# A nanobody against L-fucose mutarotase

Target, L-fucose mutarotase from Alphaproteobacteria: MTRRLVLALDLVSDAALIADYENLHRPGGVWPEVLDHIRASGVVEMQIWRVDDRMVMVAEVTDDYPRPTPAAQDEAVSRWETLMWRFQKALPAAQAGEKWRPMQPIFDLSQHEPLAGGME

Starting nanobody, numbered sequentially along the chain: QVQLQESGGGLVQTGGSLRLSCKASGRDFDLVPVAWSRQAPGKQREFVASIIWKIGYTYYSGSVKGRFTVSRDNAKETVYLQMNDLKPEDSAVYYCAADLEDLSGPPGSFYEYWGRGTQVTVSS

Co-folded model of the target and the binder:
């Protein structure tokens, strides 16, 4: 069983920095240790979407997420996260040190399915 | 030039607490990511925790998460490592290190500036 996480984060409003950020995320751009860490933590699928300087991450994670990850990944992940902060901008209401913020679900069409038996 | 000086090491019993300090000088402190690493005799250096001064973003190795807390005091230009629930395997020389904004090196590049280290010994 997996569960969906949806998170938001902004980018520094600079076209060249945004282009560089996207280039770092193309296939071959993300460091292997970072990818291993993401998978080892229990992430099954992950996509990041952008409009202008606003991003949304959509992830599917295992029920036991976050899982412990190998210590060997820590230094590389720390450096990757530091590199990412050159491009990223905290949301206006973020607390100090907060990066990706969870978004609240406000509508799910499947919860509004018509009741089949009520009409007769 | 950045200079880093650790302090606060010592002898402590299992289950005890200790607070390390890393004072940085010589450069604009708020742009520098700072990390704590440790090395026990005969072992490779391992990453412990890091903080990005400007943002306050923290990251912890799995072995210390929940027990150790890294923080900063911008006015004193100091990074702290609060170590709680200490175990004998935490015994090591603890180093602080700083990585200036040059992250263009290959994967596995190390922090550019290192302190001299402070000894932490956890007795059973």
């Amino acid at each position: 069983m997996t569960r969906r996480l949806v998170l938001a984060l902004d980018l520094v409003s600079d076209a060249a920095l945004i282009a560089d950020y996207e280039n770092l995320h193309r296939p071959g751009g993300v460091w292997p240790e970072v990818l291993d860490h993401i998978r080892a933590s229990g992430v099954v699928e992950m996509q990041i979407w952008r409009v202008d300087d606003r991003m949304v991450m959509v992830a599917e994670v295992t029920d036991d997420y976050p899982r412990p990850t190998p210590a060997a990944q820590d230094e590389a992940v720390s450096r990757w996260e530091t590199l990412m902060w050159r491009f990223q901008k905290a949301l206006p209401a973020a607390q100090a040190g907060e990066k990706w913020r969870p978004m609240q679900p406000i509508f799910d069409l499947s919860q509004h399915e018509p009741l089949a038996g009520g009409m007769e | 030039q950045v200079q880093l000086q650790e302090s606060g090491g010592g002898l402590v019993q299992t289950g005890g607490s200790l607070r390390l300090s890393c004072k940085a000088s010589g450069r604009d402190f708020d742009l520098v990511p700072v990390a704590w690493s440790r090395q026990a005799p005969g072992k490779q250096r391992e990453f412990v925790a890091s903080i990005i001064w400007k943002i306050g973003y923290t990251y912890y190795s799995g072995s210390v998460k929940g027990r150790f807390t890294v923080s900063r005091d911008n006015a004193k230009e100091t990074v702290y490592l609060q170590m709680n629930d200490l175990k004998p395997e935490d015994s090591a020389v603890y180093y602080c290190a700083a990585d200036l904004e040059d992250l263009s090196g290959p994967p596995g590049s190390f922090y550019e500036y290192w302190g001299r280290g402070t000894q932490v010994t956890v007795s059973s």

All structures and binding effects described here are computed predictions rather than experimental measurements.

## 1. Y59->D and D99->I

The interaction made by the Y59->D, D99->I variant is predicted to lose strength against the parent sequence. In the parent, binder Y59 in CDR2 hydrogen-bonds to target D74 and lies against D74, V77 and S78, while binder D99 in CDR3 forms a salt bridge with target R79. An aspartate near D74 may be repelled, but the variant cannot be placed reliably. Neither edit is kept.

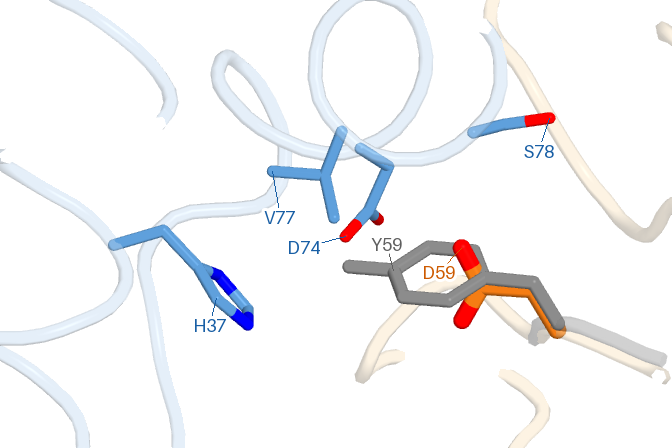
Y59->D overlaid on the parent pose near target H37, D74, V77 and S78, with the old side chain gray, the new one orange and target residues blue. In every panel, a dashed line is a polar contact in that particular model; the discussion ignores those that don't recur across predictions.

## 2. Y57->E, S109->N and F110->W

Together, Y57->E, S109->N and F110->W are expected to make a worse binder. The parent's Y57 rests on target E81, W85, G97 and K99, whereas its S109 and F110 only graze the surface. Glutamate removes the ring and brings negative charge toward E81, a plausible penalty, although no dependable structure confirms it.

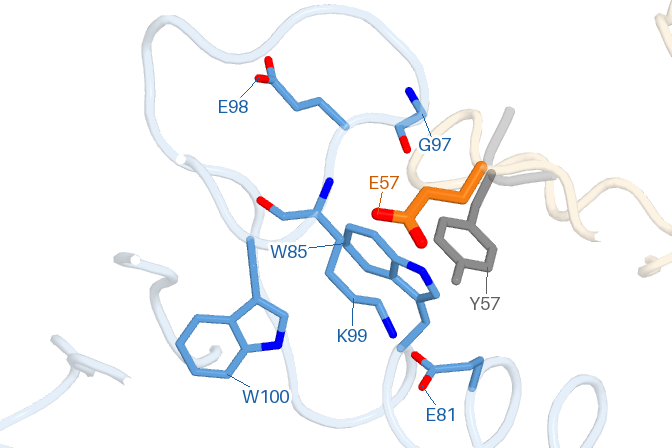
Y57->E overlaid on the parent pose, beside target E81, W85, G97 and K99.

## 3. P33->S and S104->G

The binder bearing P33->S and S104->G far outperforms the parent sequence in prediction, and becomes the new parent. Binder residue 33, in CDR1, touches target T82 before and after, and residue 104 has no lasting contact in either form.

The changes appear elsewhere. Binder I55 gains target K99, binder Y59 reaches target H37, and the backbone of binder F110 hydrogen-bonds to target R79, while binder Y57 leaves target W85. Both edits allow more backbone freedom, which may let the loops settle more favorably.

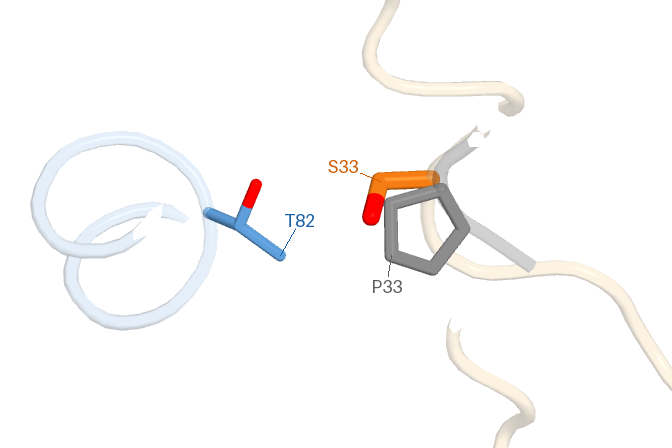
P33->S beside target T82.

## 4. D99->S and F110->L

With D99->S and F110->L, the modelled interaction is much weaker than the parent's. Serine gives up the salt bridge to target R79, and leucine leans on that arginine without the backbone hydrogen bond of F110. A new salt bridge between binder D102 and target R86 apparently fails to compensate. The cost cannot be assigned to either edit alone.

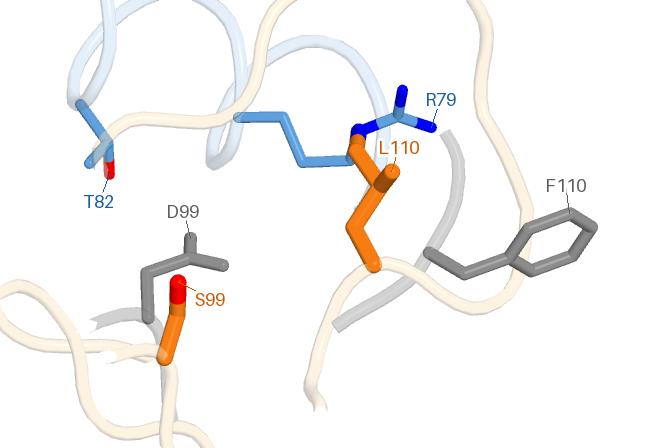
F110->L and D99->S with target R79 and T82.

## 5. D99->I, G105->S and Y111->T

The combination D99->I, G105->S and Y111->T is computed to be roughly neutral, and is not carried forward. Target R79 loses its salt bridge to binder D99, its contact with Y111 and its hydrogen bond to the F110 backbone. Binder residue 105 no longer brushes target R86.

In exchange, binder E101 pairs with R86, and target T82 gains a hydrogen bond from binder S33 and trades contact with I52 for F110. The D99 salt bridge thus seems dispensable, at least when other contacts form.

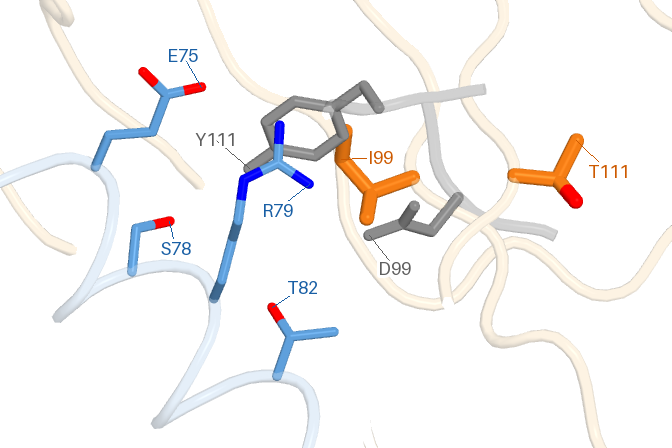
D99->I and Y111->T with target E75, S78, R79 and T82.

## 6. Y59->I and G105->T

The binder bearing Y59->I and G105->T is predicted to underperform the parent sequence. I59 sits against target V77, S78 and E81, but lacks the tyrosine's contact with target H37 and has no hydroxyl to offer D74. T105 loses only a glancing contact with target R86. The missing tyrosine is the likelier cause, suggesting that hydrophobic bulk alone is insufficient here.

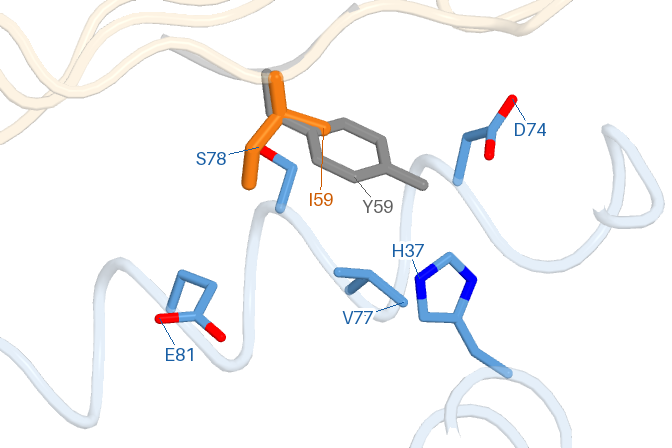
Y59->I among target H37, D74, V77, S78 and E81.

## 7. S33->H, P106->S and G108->L

The S33->H, P106->S, G108->L variant loses much of the parent's predicted binding strength. In the parent, S33 meets target T82, P106 skims target L83, and the G108 backbone hydrogen-bonds to target R79. Larger side chains at 33 and 108 may crowd the interface or reshape the loops, but no trustworthy pose is available to show this.

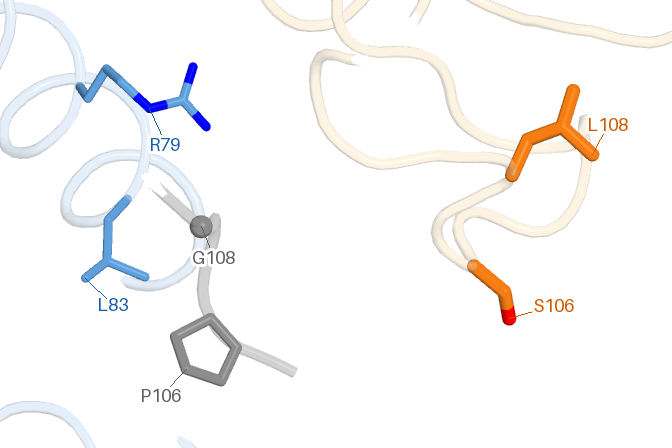
G108->L and P106->S overlaid on the parent pose, near target R79 and L83.

## 8. I55->T, G108->A and F110->M

The edits I55->T, G108->A and F110->M are expected to give a far worse binder. T55 still touches target W85, but loses isoleucine's contact with target K99 and the main-chain hydrogen bond to G97. In CDR3, the backbone hydrogen bonds from 108 and 110 to target R79 both disappear. Loosening two loops at once may account for the size of the loss.

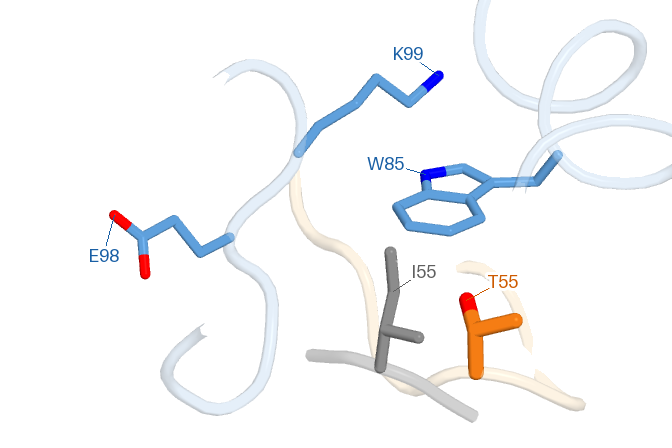
I55->T with target W85, E98 and K99.

## 9. I52->Y, I55->L and P107->W

The binder bearing I52->Y, I55->L and P107->W falls far below the parent sequence in prediction. The parent's I52 nestles against target E81, T82 and W85, its I55 against W85 and K99, and its P107 just reaches R79 and L83. Two large aromatic groups may not fit, though the variant's placement is too uncertain to tell.

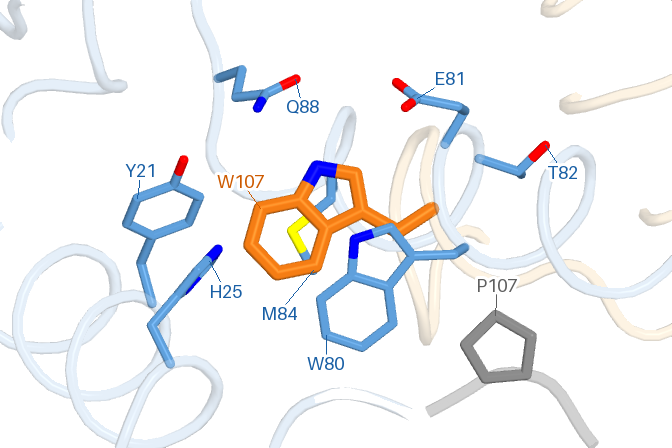
P107->W overlaid on the parent pose, near target Y21, H25, W80 and M84.

## 10. S50->R, Y57->G and G105->N

With S50->R, Y57->G and G105->N, the computed interaction weakens greatly. R50 keeps serine's hydrogen bond to target S78 but puts positive charge beside target R79. G57 gives up the ring's contacts with target E81 and K99, and N105 holds no stable contact.

The nanobody shifts, and its Y59 loses target H37 and the hydrogen bond to D74. Repulsion and lost packing probably outweigh a new salt bridge from binder E112 to R79.

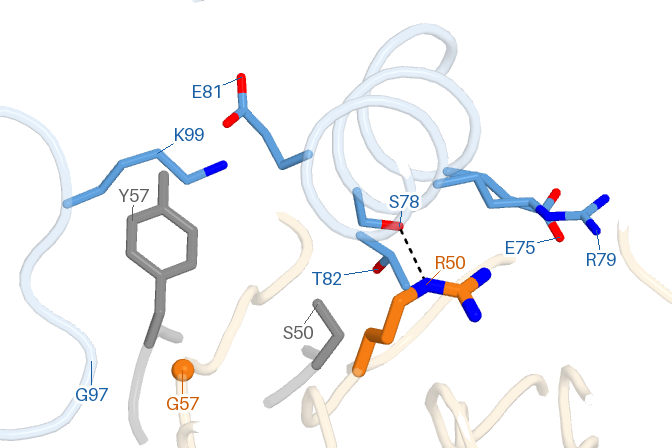
S50->R and Y57->G with target S78, R79, E81, G97 and K99.

## 11. Y59->G, D99->Q and P107->I

Prediction marks Y59->G, D99->Q and P107->I as making a much poorer binder. No reliable pose emerges, but glycine cannot supply the tyrosine's contacts with target H37, D74 and V77, and glutamine cannot form a salt bridge with target R79. Since variant 5 tolerates losing D99, suspicion falls more on Y59->G, with P107->I a possible contributor.

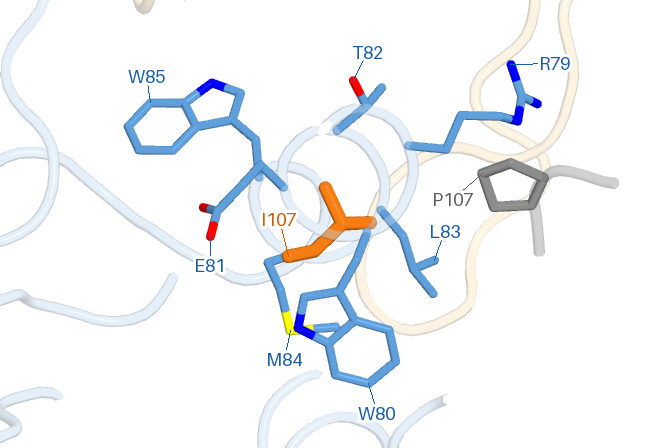
P107->I overlaid on the parent pose, beside target residues R79 through W85.

## 12. K54->N, L100->F and Y111->T

The binder bearing K54->N, L100->F and Y111->T is predicted to outperform the parent sequence, and replaces it. Where K54 has no lasting contact, N54 lies against target W85 and hydrogen-bonds to it. Binder residue 100 stays off the interface, and T111 gives up the tyrosine's contact with target R79.

Elsewhere, binder E101 forms a salt bridge with target R86 and binder P107 settles on target L17 and R86, while the F110 backbone releases R79. The asparagine is an attractive explanation, but its effect is not isolated.

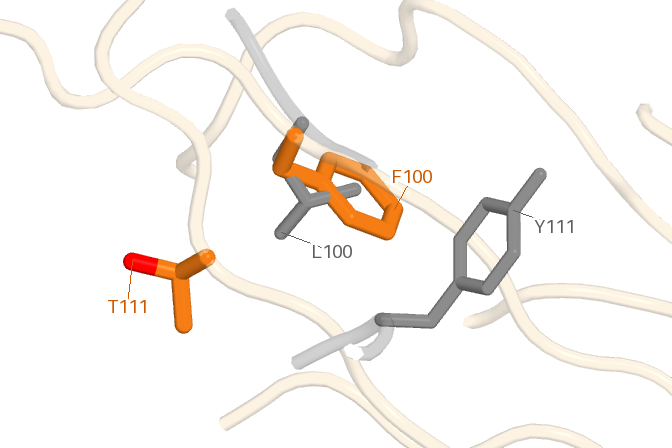
Y111->T and L100->F, with the old binder laid onto the new pose and no target residue near enough to draw.

## 13. I55->V, Y57->I and Y59->H

The interaction made by the I55->V, Y57->I, Y59->H variant is modelled as far weaker than the new parent's. The three original side chains cover a strip of the target running from W85 and K99 past E81 to H37 and D74. Each replacement is smaller and may fall short of its partners, although the variant has no dependable pose.

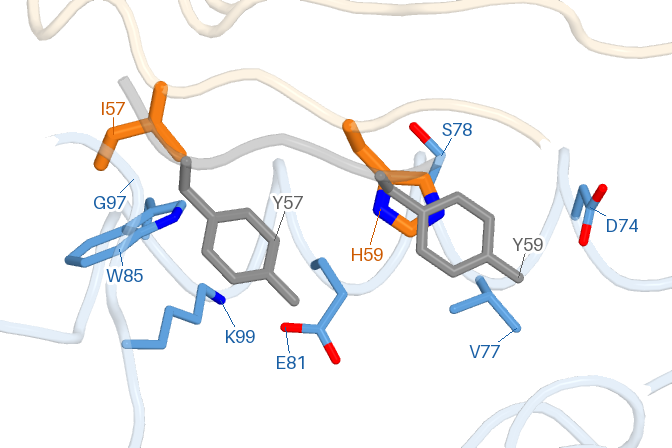
Y59->H and Y57->I with target D74, V77, E81, G97 and K99.

## 14. I52->L, N54->R and I55->S

Combining I52->L, N54->R and I55->S is expected to yield a far worse binder. In the parent, all three positions touch target W85. Altered branching, a long charged side chain and a small polar one could together dismantle the fit around this tryptophan, but the complex is too uncertain to show how.

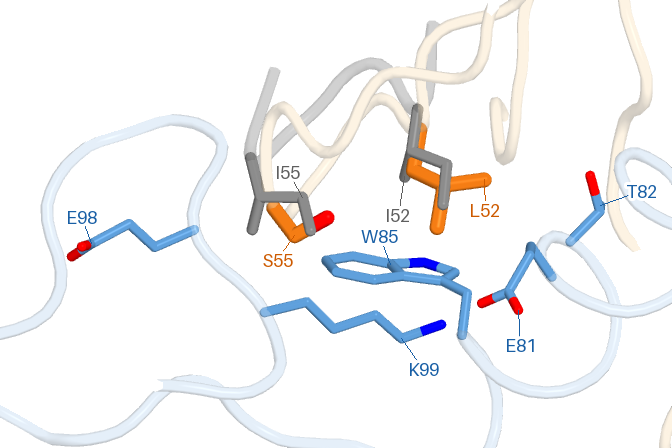
I52->L and I55->S with target E81, T82, W85 and K99.

## 15. S50->L, Y57->R and Y59->K

The binder bearing S50->L, Y57->R and Y59->K greatly underperforms the parent sequence in prediction. Leucine lacks serine's hydroxyl for bonding to target S78, and both tyrosine rings are gone. No reliable pose is found. Although target D74 and E81 are acidic, positive charge apparently cannot make up for these losses.

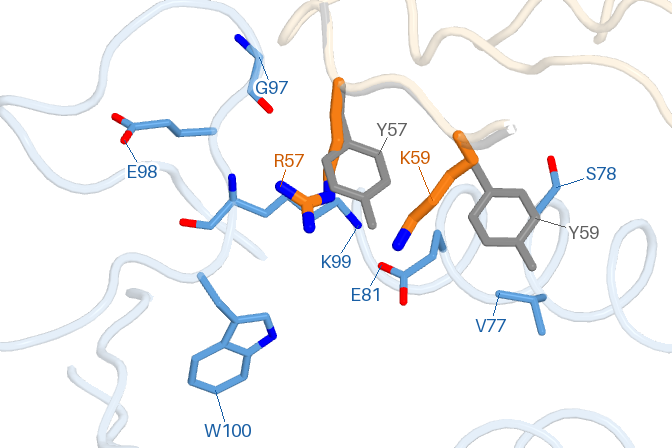
Y59->K and Y57->R overlaid on the parent pose, near target V77, S78, E81 and K99.

## The resulting design and what the target favors

The best predicted binder is variant 12, which carries P33->S, K54->N, L100->F, S104->G and Y111->T. It ranks far above the starting nanobody, and its interface is modelled with confidence.

Final sequence: QVQLQESGGGLVQTGGSLRLSCKASGRDFDLVSVAWSRQAPGKQREFVASIIWNIGYTYYSGSVKGRFTVSRDNAKETVYLQMNDLKPEDSAVYYCAADFEDLGGPPGSFTEYWGRGTQVTVSS

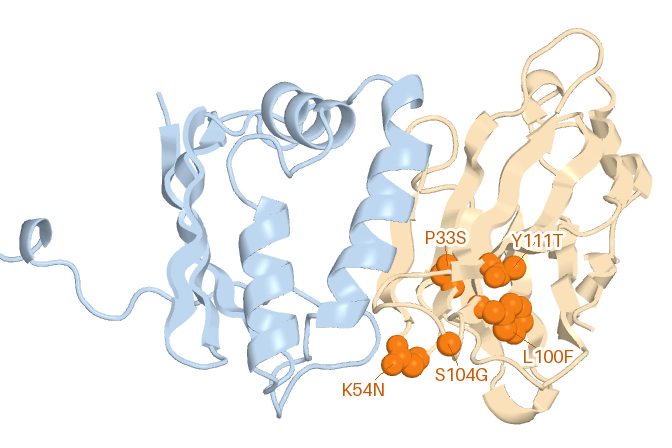
The whole final complex, with the target pale blue, the binder pale orange and side chains that differ from the start as orange spheres.

The predictions favor an interface carried by CDR2, although every variant combines edits, so single-position preferences are inferences. They favor a small hydrogen-bonding residue at binder position 50 for target S78, and isoleucines at 52 and 55 with asparagine at 54 around target W85. Tyrosine suits binder position 57, against target E81, G97 and K99, and position 59, where it reaches target H37 and V77 and hydrogen-bonds to D74.

In the binder's framework, aromatic F47 covers target D74, E75 and S78, and R45 pairs with E75. In CDR3, acidic E101 pairs with target R86, P107 rests on target L17 and R86, and F110 on target T82 and L83. Small residues at binder positions 33 and 104 accompany the largest predicted gain, while some contacts with target R79 appear exchangeable.

The predictions disfavor variants that shrink or charge the tyrosines at 57 and 59, replace the isoleucines around target W85, put positive charge beside target R79, or add bulk at binder positions 33, 107 and 108.